Mutational analysis of an antibody Fv designed against a DUF4250 protein

The target was the DUF4250 domain-containing protein of Clostridioides difficile.

Target sequence (residues cited without a prefix): MDRYTFDNLPIKEQIQYINNKLLEGNTLTNTCKDIGIGRTTIRNRFKQHGYEFNPTKKLYISIIEVVELESSSKVVRATLAMTIL

Starting Fv (heavy chain H: and light chain L:, each numbered sequentially): VH: EVQLQESGPSLVKPSQTLSLTCSVTGDSVTSGMWSWIRKFPGNKLEYMGYIDWDGDTRYHPSLKSRISITRDTSKNQYYLQLNSVTTEDTATYYCARGSMEYWGQGTSVTVSS VL: DIVLTQSPATLSVTPGDSVSLSCRASQSVSQYLHWYQQKSHESPRLLIKYATTLMSGIPSRFSGSGSGTDFTLSINSVETEDFGMYFCQQLAKFPGTFGGGTKLEIK

In silico complex, binder last:
């Protein structure tokens, strides 16, 4: 995808495009290189719109969605908290 | 709601620099792609260039040697400078957000002696 | 640069007629084509994004079709408020070129 086309996408579609490339097995580095955009630019842009990289899912996920997942998984959270302690 | 407003001189002499300001409200100039477009007499539209989220710019190849697009994040404004203007630069100049759903009102600029 | 050719240059119609405006690209632009309306003394207004997506607040009598190189803006039962200029723009490759426009005027 050309950088001009990518930059003209709504932010949620930019995030979806990046996530789809990651799900296809492409690296973030190669995806960014093909567009002509910096990895730091992607990280900062997405964070500005409430999305951060989730290392477990290996995707950019909404900060609100992450909080909702943790709230609905009370048993899993209790176990994880004991492991950290 | 995003709003854009162009401002600057309506008359510029040949060989001078045209300088225009786009004032933005309802969104940050750091959270989008911000463009300059012009409409010539005869209804021909030209996409001049843009400034992105990072402050990086891309310019139309025919303008590359004489165009500059910059921004001031503290004022939430972005700017057009067009050097060495001629009568062929006479146009209505628009600022627009990258998705092109928000346009300024346009400002008419005449280049004349 | 990708050249966009709009036809016809002028389209004279009576209110109530249905019309189609053509935009043809010199190379494929996929679906990355926008349609704009510009009335006298106004700024361009985005009608259709990405060839087929109607913008919020635009009447349903407007529709867009096509992909690749051939695109159509359709107006079903033209109203008096629809007269003016119509432009297409491609967003597939920088610079985002515009078509020469179609003037929709009253017969």
């Amino acid at each position: 995808m050309d950088r001009y086309t990518f930059d003209n996408l709504p932010i949620k579609e930019q995030i979806q495009y990046i996530n789809n490339k990651l799900l296809e097995g492409n690296t973030l580095t190669n995806t960014c290189k093909d567009i002509g955009i910096g990895r730091t630019t992607i990280r900062n842009r997405f964070k500005q719109h409430g999305y951060e990289f989730n290392p477990t899912k290996k995707l950019y996920i909404s900060i609100i969605e992450v909080v909702e997942l943790e709230s609905s998984s009370k048993v899993v959270r209790a176990t994880l908290a004991m492991t950290i302690l | 709601e995003v709003q854009l407003q162009e401002s600057g001189p309506s008359l510029v002499k040949p060989s001078q620099t045209l300088s225009l300001t786009c004032s933005v409200t309802g969104d940050s100039v750091t959270s989008g792609m911000w463009s300059w477009i012009r409409k010539f007499p005869g209804n021909k539209l030209e996409y001049m260039g843009y400034i992105d989220w990072d402050g990086d710019t891309r310019y139309h190849p025919s303008l590359k040697s004489r165009i500059s697009i910059t921004r001031d994040t503290s004022k939430n404004q972005y700017y057009l400078q067009l050097n060495s203007v001629t009568t062929e630069d006479t146009a209505t100049y628009y600022c627009a957000r990258g998705s092109m759903e928000y346009w300024g009102q346009g400002t008419s600029v005449t280049v004349s002696s | 640069d990708i050249v966009l050719t709009q036809s016809p240059a002028t389209l004279s119609v009576t209110p109530g007629d249905s019309v189609s405006l053509s935009c043809r690209a010199s190379q494929s632009v996929s679906q990355y084509l926008h349609w704009y309306q510009q009335k006298s003394h106004e700024s361009p207004r985005l009608l259709i994004k990405y060839a087929t997506t109607l913008m919020s607040g635009i009447p349903s009598r407007f529709s867009g079709s096509g992909s690749g190189t051939d695109f159509t803006l359709s107006i079903n039962s033209v109203e008096t408020e629809d007269f003016g200029m119509y432009f297409c723009q491609q967003l597939a490759k920088f610079p985002g070129t515009f078509g020469g426009g179609t003037k929709l005027e009253i017969k």

All structures and changes in binding described here were computed, and none was measured.

The first mutant, H:Y50F + H:G98R + L:Y32W, ranked far worse than the starting design. Originally, H:Y50 lay against target Y4, L:Y32 against T5, and H:G98 at the edge of N8. The mutant could not be placed reliably on the target, so its contacts were unknown. An arginine may have crowded the space left by glycine, but its effect could not be separated from those of the aromatic exchanges.

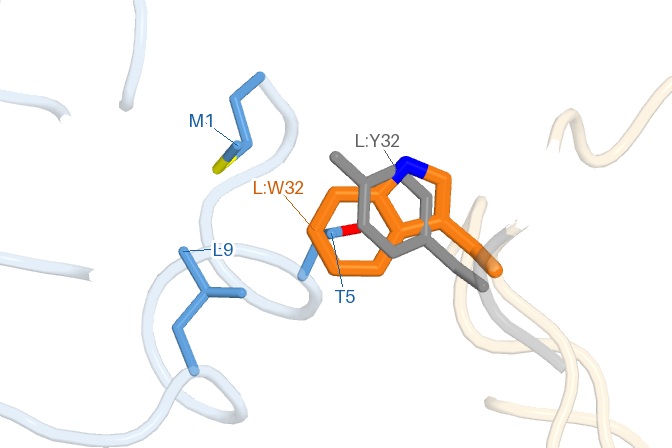
L:Y32W overlaid on the parent's pose near target M1, T5 and L9, with the old side chain gray, the new one orange and target residues blue. The close-ups each come from a single predicted structure, whose polar contacts are dashed; the text follows the consensus of the predictions, so the two can differ.

H:D52T + H:W53S gave a predicted gain and became the parent. In CDR-H2, H:D52 had formed a salt bridge with R3 but also sat near the like-charged D7, while H:W53 had covered D7 and R45. The threonine and serine made only glancing contact. Around them, H:Y50 gained packing and a hydrogen bond with D7, and H:D54 exchanged its hydrogen bond to T41 for a salt bridge with R45. Removing charge repulsion and bulk plausibly let these neighbours engage.

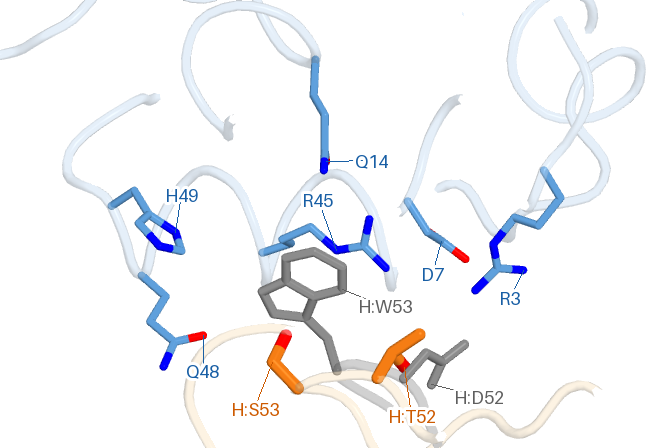
H:D52T + H:W53S with target R3, D7, Q14, R45, Q48 and H49.

Predicted binding was far weaker for H:T52K + L:Y32Q + L:F94E. In the parent, L:Y32 and L:F94 rested on T5 and Y4, respectively, and H:T52 lay near R3, D7 and R45. No dependable complex emerged for the mutant. Trading aromatic rings for polar side chains and bringing a lysine near target arginines were both possible causes.

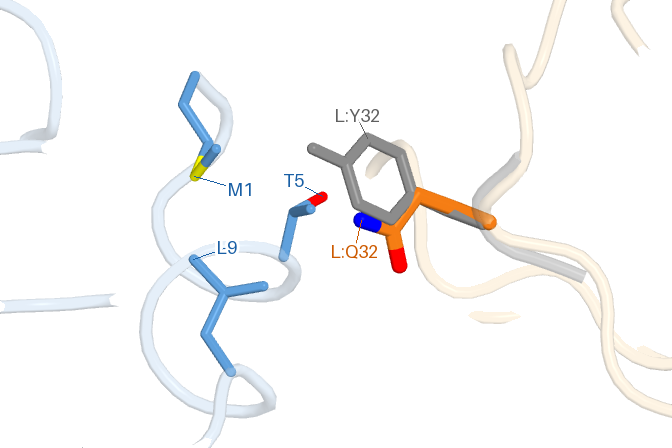
L:Y32Q overlaid on the parent's pose, with target M1, T5 and L9.

H:Y50R + L:G96S produced a large predicted loss. H:Y50 had packed against Y4 and D7 and hydrogen-bonded to the latter, while L:G96 just reached Y4. The mutant's binding mode was unresolved. Although arginine can pair with aspartate, it may have been a poor substitute for the tyrosine ring, and the serine may have narrowed the room for Y4.

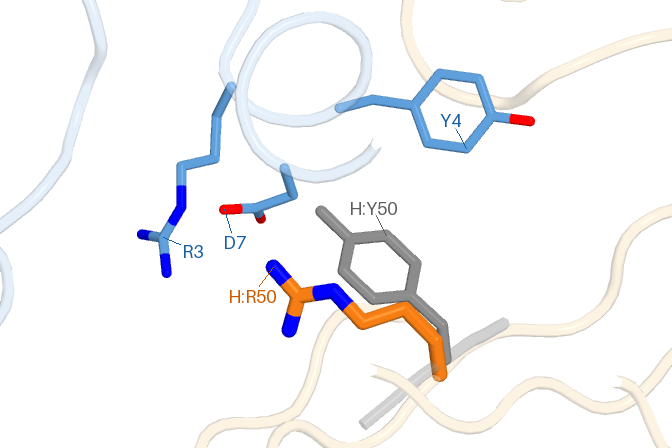
H:Y50R overlaid on the parent's pose, with target R3, Y4 and D7.

The single mutant H:R58Q ranked better and was carried forward. H:R58, paired with D2 in the starting design, lay against R3 in the parent. The glutamine only brushed R3 and Y4. As no new bond appeared, the benefit probably came from withdrawing a positive charge from beside a target arginine.

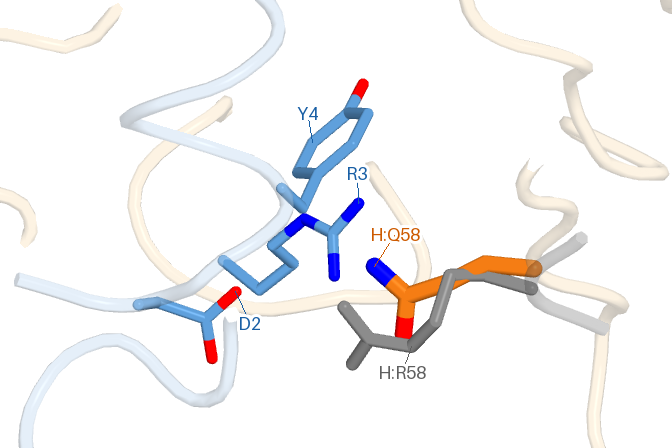
H:R58Q with target D2, R3 and Y4.

L:L91M was inferior to this parent by the score. Leucine and methionine at this CDR-L3 position both packed against Y4 and N8 and made a backbone hydrogen bond to T5. The contacts thus did not explain the loss, although the more flexible methionine may have been costlier to hold in place.

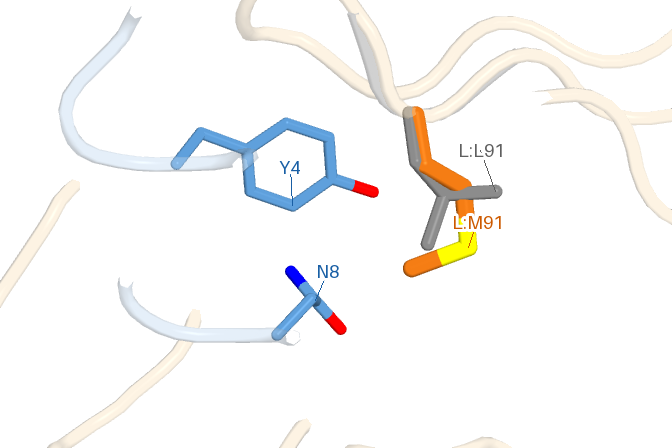
L:L91M with target Y4 and N8.

With H:V29I + L:Q89E, predicted binding was stronger, and both mutations were kept. Neither H:V29 nor H:I29 contacted the target consistently, and the hydrogen bond from L:Q89 to Y4 dwindled to a marginal contact with glutamate. Elsewhere, H:S31 gained a hydrogen bond to target H49, while L:Y50 lost its bond to the N8 backbone. The larger isoleucine may have adjusted CDR-H1 from within, but neither mutation was tested alone.

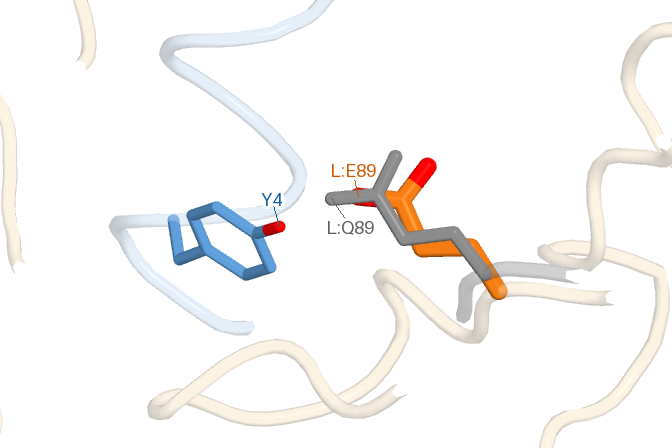
L:Q89E with target Y4.

H:T30G + H:S31N left the ranking essentially unchanged, and the parent was retained. The hydrogen bond from H:T30 to Q48 used the binder's backbone, so glycine preserved it. H:N31 kept the serine's hydrogen bond to target H49 and added packing there, without evident benefit.

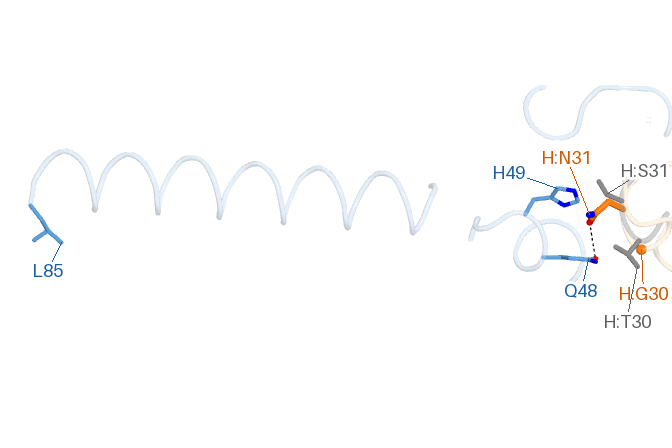
H:T30G + H:S31N with target Q48, H49 and L85.

By the model, L:F94N was far less likely to bind. The phenylalanine's packing against Y4 gave way to a backbone hydrogen bond to D2. Although H:Q58 now leaned on R3, H:M33 lost its packing with Y4, H:D54 its packing with T41, and H:S31 its bond to target H49. The ring therefore appeared to seat Y4 in a way that supported the wider interface.

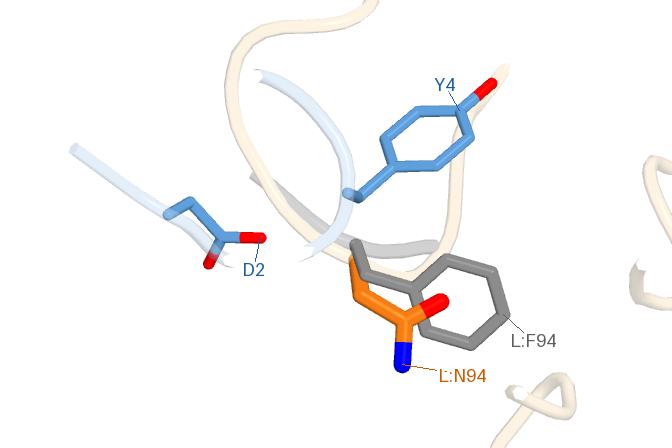
L:F94N with target D2 and Y4.

H:T52Y + L:K93N + L:G96M ranked far below the parent. H:T52 by now packed against D7, whereas L:K93 skirted D2, Y4 and T5, and L:G96 grazed Y4. The mutant had no trustworthy pose. Replacing threonine and glycine with much larger residues suggested crowding, though no single mutation could be blamed.

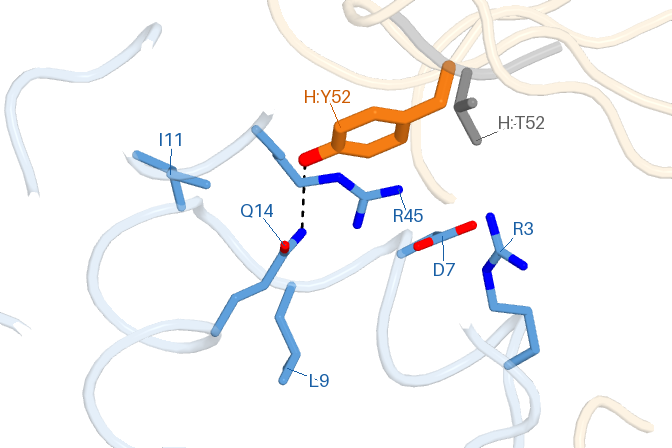
H:T52Y with target R3, D7, L9, I11, Q14 and R45.

For H:Y50E + H:G98N + L:F94R, the predicted loss was large. The mutations removed rings that had flanked Y4, put a negative charge where H:Y50 had bonded to D7, and added a side chain near N8. New contacts could not be assigned with confidence, but lost aromatic packing and repulsion from D7 were reasonable explanations.

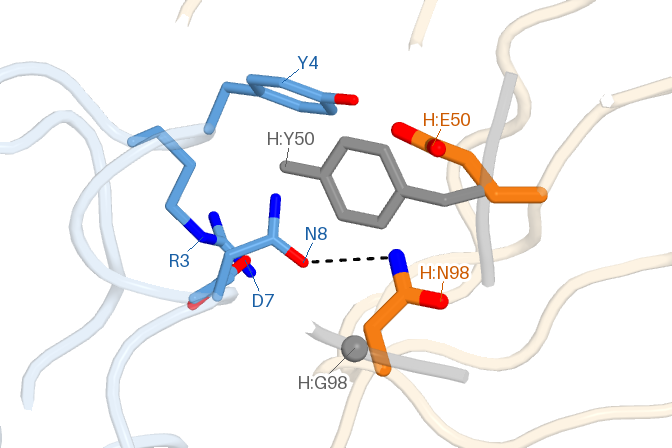
H:Y50E + H:G98N with target R3, Y4, D7 and N8.

H:D56Q weakened predicted binding. This CDR-H2 aspartate had formed a salt bridge with R3, whereas the neutral glutamine scarcely reached R3 or T41. The bond from H:S31 to target H49 and the packing of H:D54 against T41 also disappeared. A negative charge seemed useful here, where it met R3 without the close approach to D7 seen for H:D52.

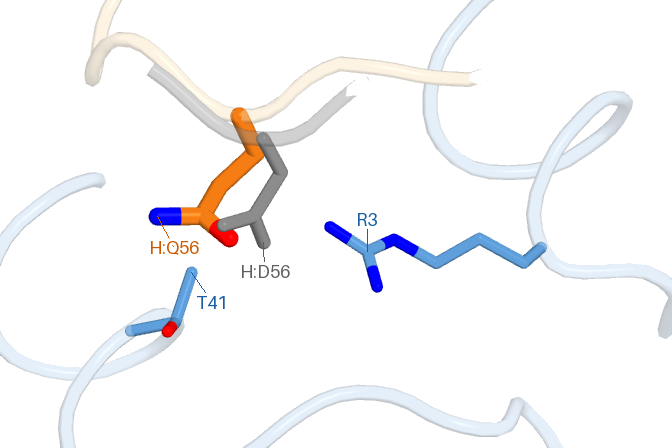
H:D56Q with target R3 and T41.

H:S31N + L:A92G ranked about level with the parent and was not adopted. The asparagine gave up the serine's hydrogen bond to target H49 and lay only loosely against Q48 and H49. L:G92 maintained the backbone bond to T5, suggesting that the alanine methyl group contributed little.

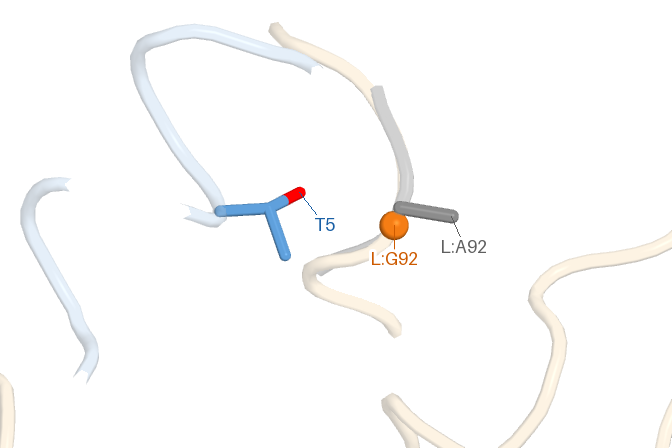
L:A92G with target T5.

H:T30G + H:S31N + H:W34V was superior by the score and replaced the parent. The backbone bond at H:G30 moved from target Q48 to H49, and H:N31 left H49 to hydrogen-bond with the backbone of D7, N8 and L9. Neither H:W34 nor H:V34 made a persistent target contact. Because H:T30G + H:S31N had been neutral in the same parent, adding H:W34V made the difference, perhaps by letting CDR-H1 settle differently over a smaller supporting residue. Whether it would have helped alone was not tested.

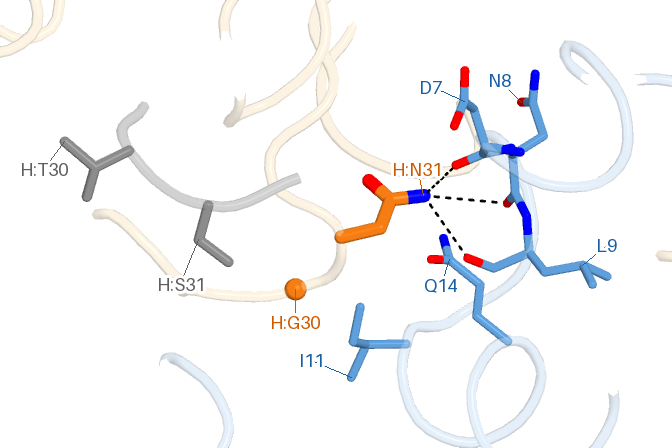
H:T30G + H:S31N with target D7, N8, L9, I11 and Q14, the earlier binder overlaid on the mutant's pose.

L:Y32K led to much weaker predicted binding. The CDR-L1 tyrosine had rested on T5, whereas the lysine formed a salt bridge with D2. The pose shifted, and H:G30 lost its bond to target H49, as did H:N31 its bonds to the D7 and N8 backbone. The new charge pair apparently could not make up for a ring that helped orient the Fv.

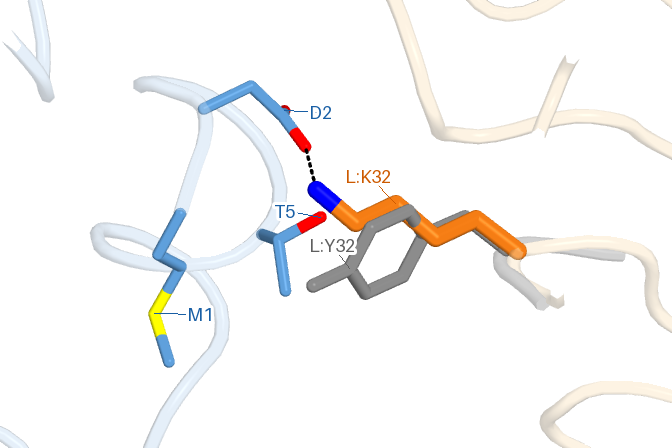
L:Y32K with target M1, D2 and T5, the earlier binder overlaid on the mutant's pose.

H:T52I + H:D56N was markedly inferior by the score. Isoleucine packed against D7 as threonine had, but asparagine lost the salt bridge to R3, echoing H:D56Q. A wholly nonpolar side chain beside the D7 carboxylate may have added to the penalty, although the effects were not separated.

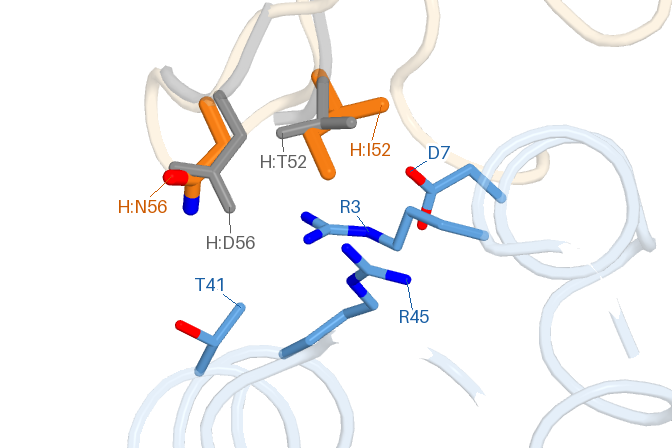
H:T52I + H:D56N with target R3, D7, T41 and R45.

H:D54E + L:Q90W + L:A92N was much less likely to bind, by the model. H:D54 had lain against T41 and R45 and formed a salt bridge with the latter, L:Q90 had bordered Y4, and the L:A92 backbone had bonded to T5. No reliable arrangement was found for the mutant. Tryptophan may have distorted CDR-L3, or the longer glutamate may have misplaced its charge, but the cause remained uncertain.

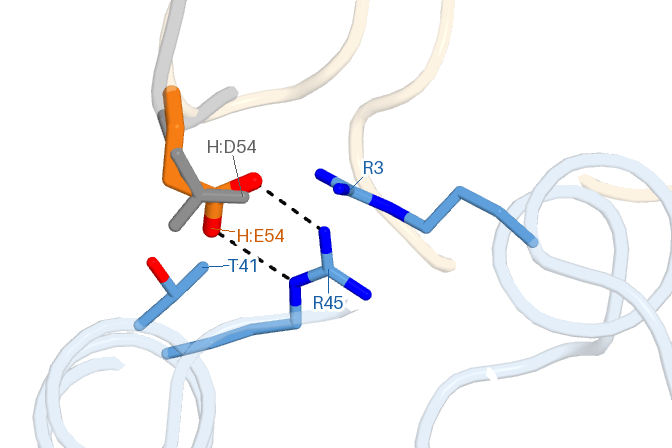
H:D54E with target R3, T41 and R45.

The best design was therefore the fourteenth mutant, which carried H:V29I + H:T30G + H:S31N + H:W34V + H:D52T + H:W53S + H:R58Q + L:Q89E. It ranked far better than the starting Fv, and its interface was predicted with confidence.

Final sequence: VH: EVQLQESGPSLVKPSQTLSLTCSVTGDSIGNGMVSWIRKFPGNKLEYMGYITSDGDTQYHPSLKSRISITRDTSKNQYYLQLNSVTTEDTATYYCARGSMEYWGQGTSVTVSS VL: DIVLTQSPATLSVTPGDSVSLSCRASQSVSQYLHWYQQKSHESPRLLIKYATTLMSGIPSRFSGSGSGTDFTLSINSVETEDFGMYFCEQLAKFPGTFGGGTKLEIK

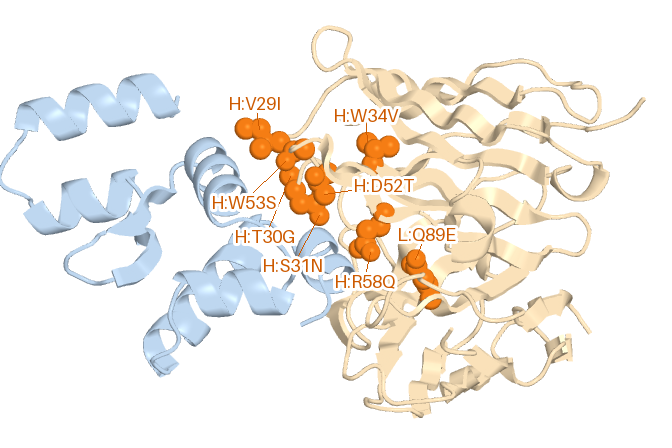
The final complex, with the target pale blue, the binder pale orange and side chains that differ from the start as orange spheres.

Overall, the predictions favored an aromatic and hydrophobic surface against the target's N-terminal region. H:M33, H:Y47, H:Y50, L:L91 and L:F94 surrounded Y4, while L:Y32 covered T5 and L:Y50 met target L9. Hydrogen bonds ran from H:Y50 to D7, from the L:L91 and L:A92 backbone to T5, and from H:S99 to the N8 backbone. In CDR-H1, H:G30 and H:N31 were favored when accompanied by H:V34, reaching target H49 and the backbone from D7 to L9, respectively. In CDR-H2, the preferred pattern was aspartate at H:D54 and H:D56, facing R45 and R3, with small polar residues at H:T52 and H:S53 and a neutral H:Q58.

The predictions disfavored replacing the rings of L:F94 and L:Y32 with polar or charged residues, even when a new bond to D2 resulted, as well as neutralizing H:D56 or exchanging L:L91 for methionine. Less directly, the combined mutants argued against like charges facing each other, a charged residue in place of H:Y50, and added bulk at H:T52, H:G98, L:Q90 or L:G96.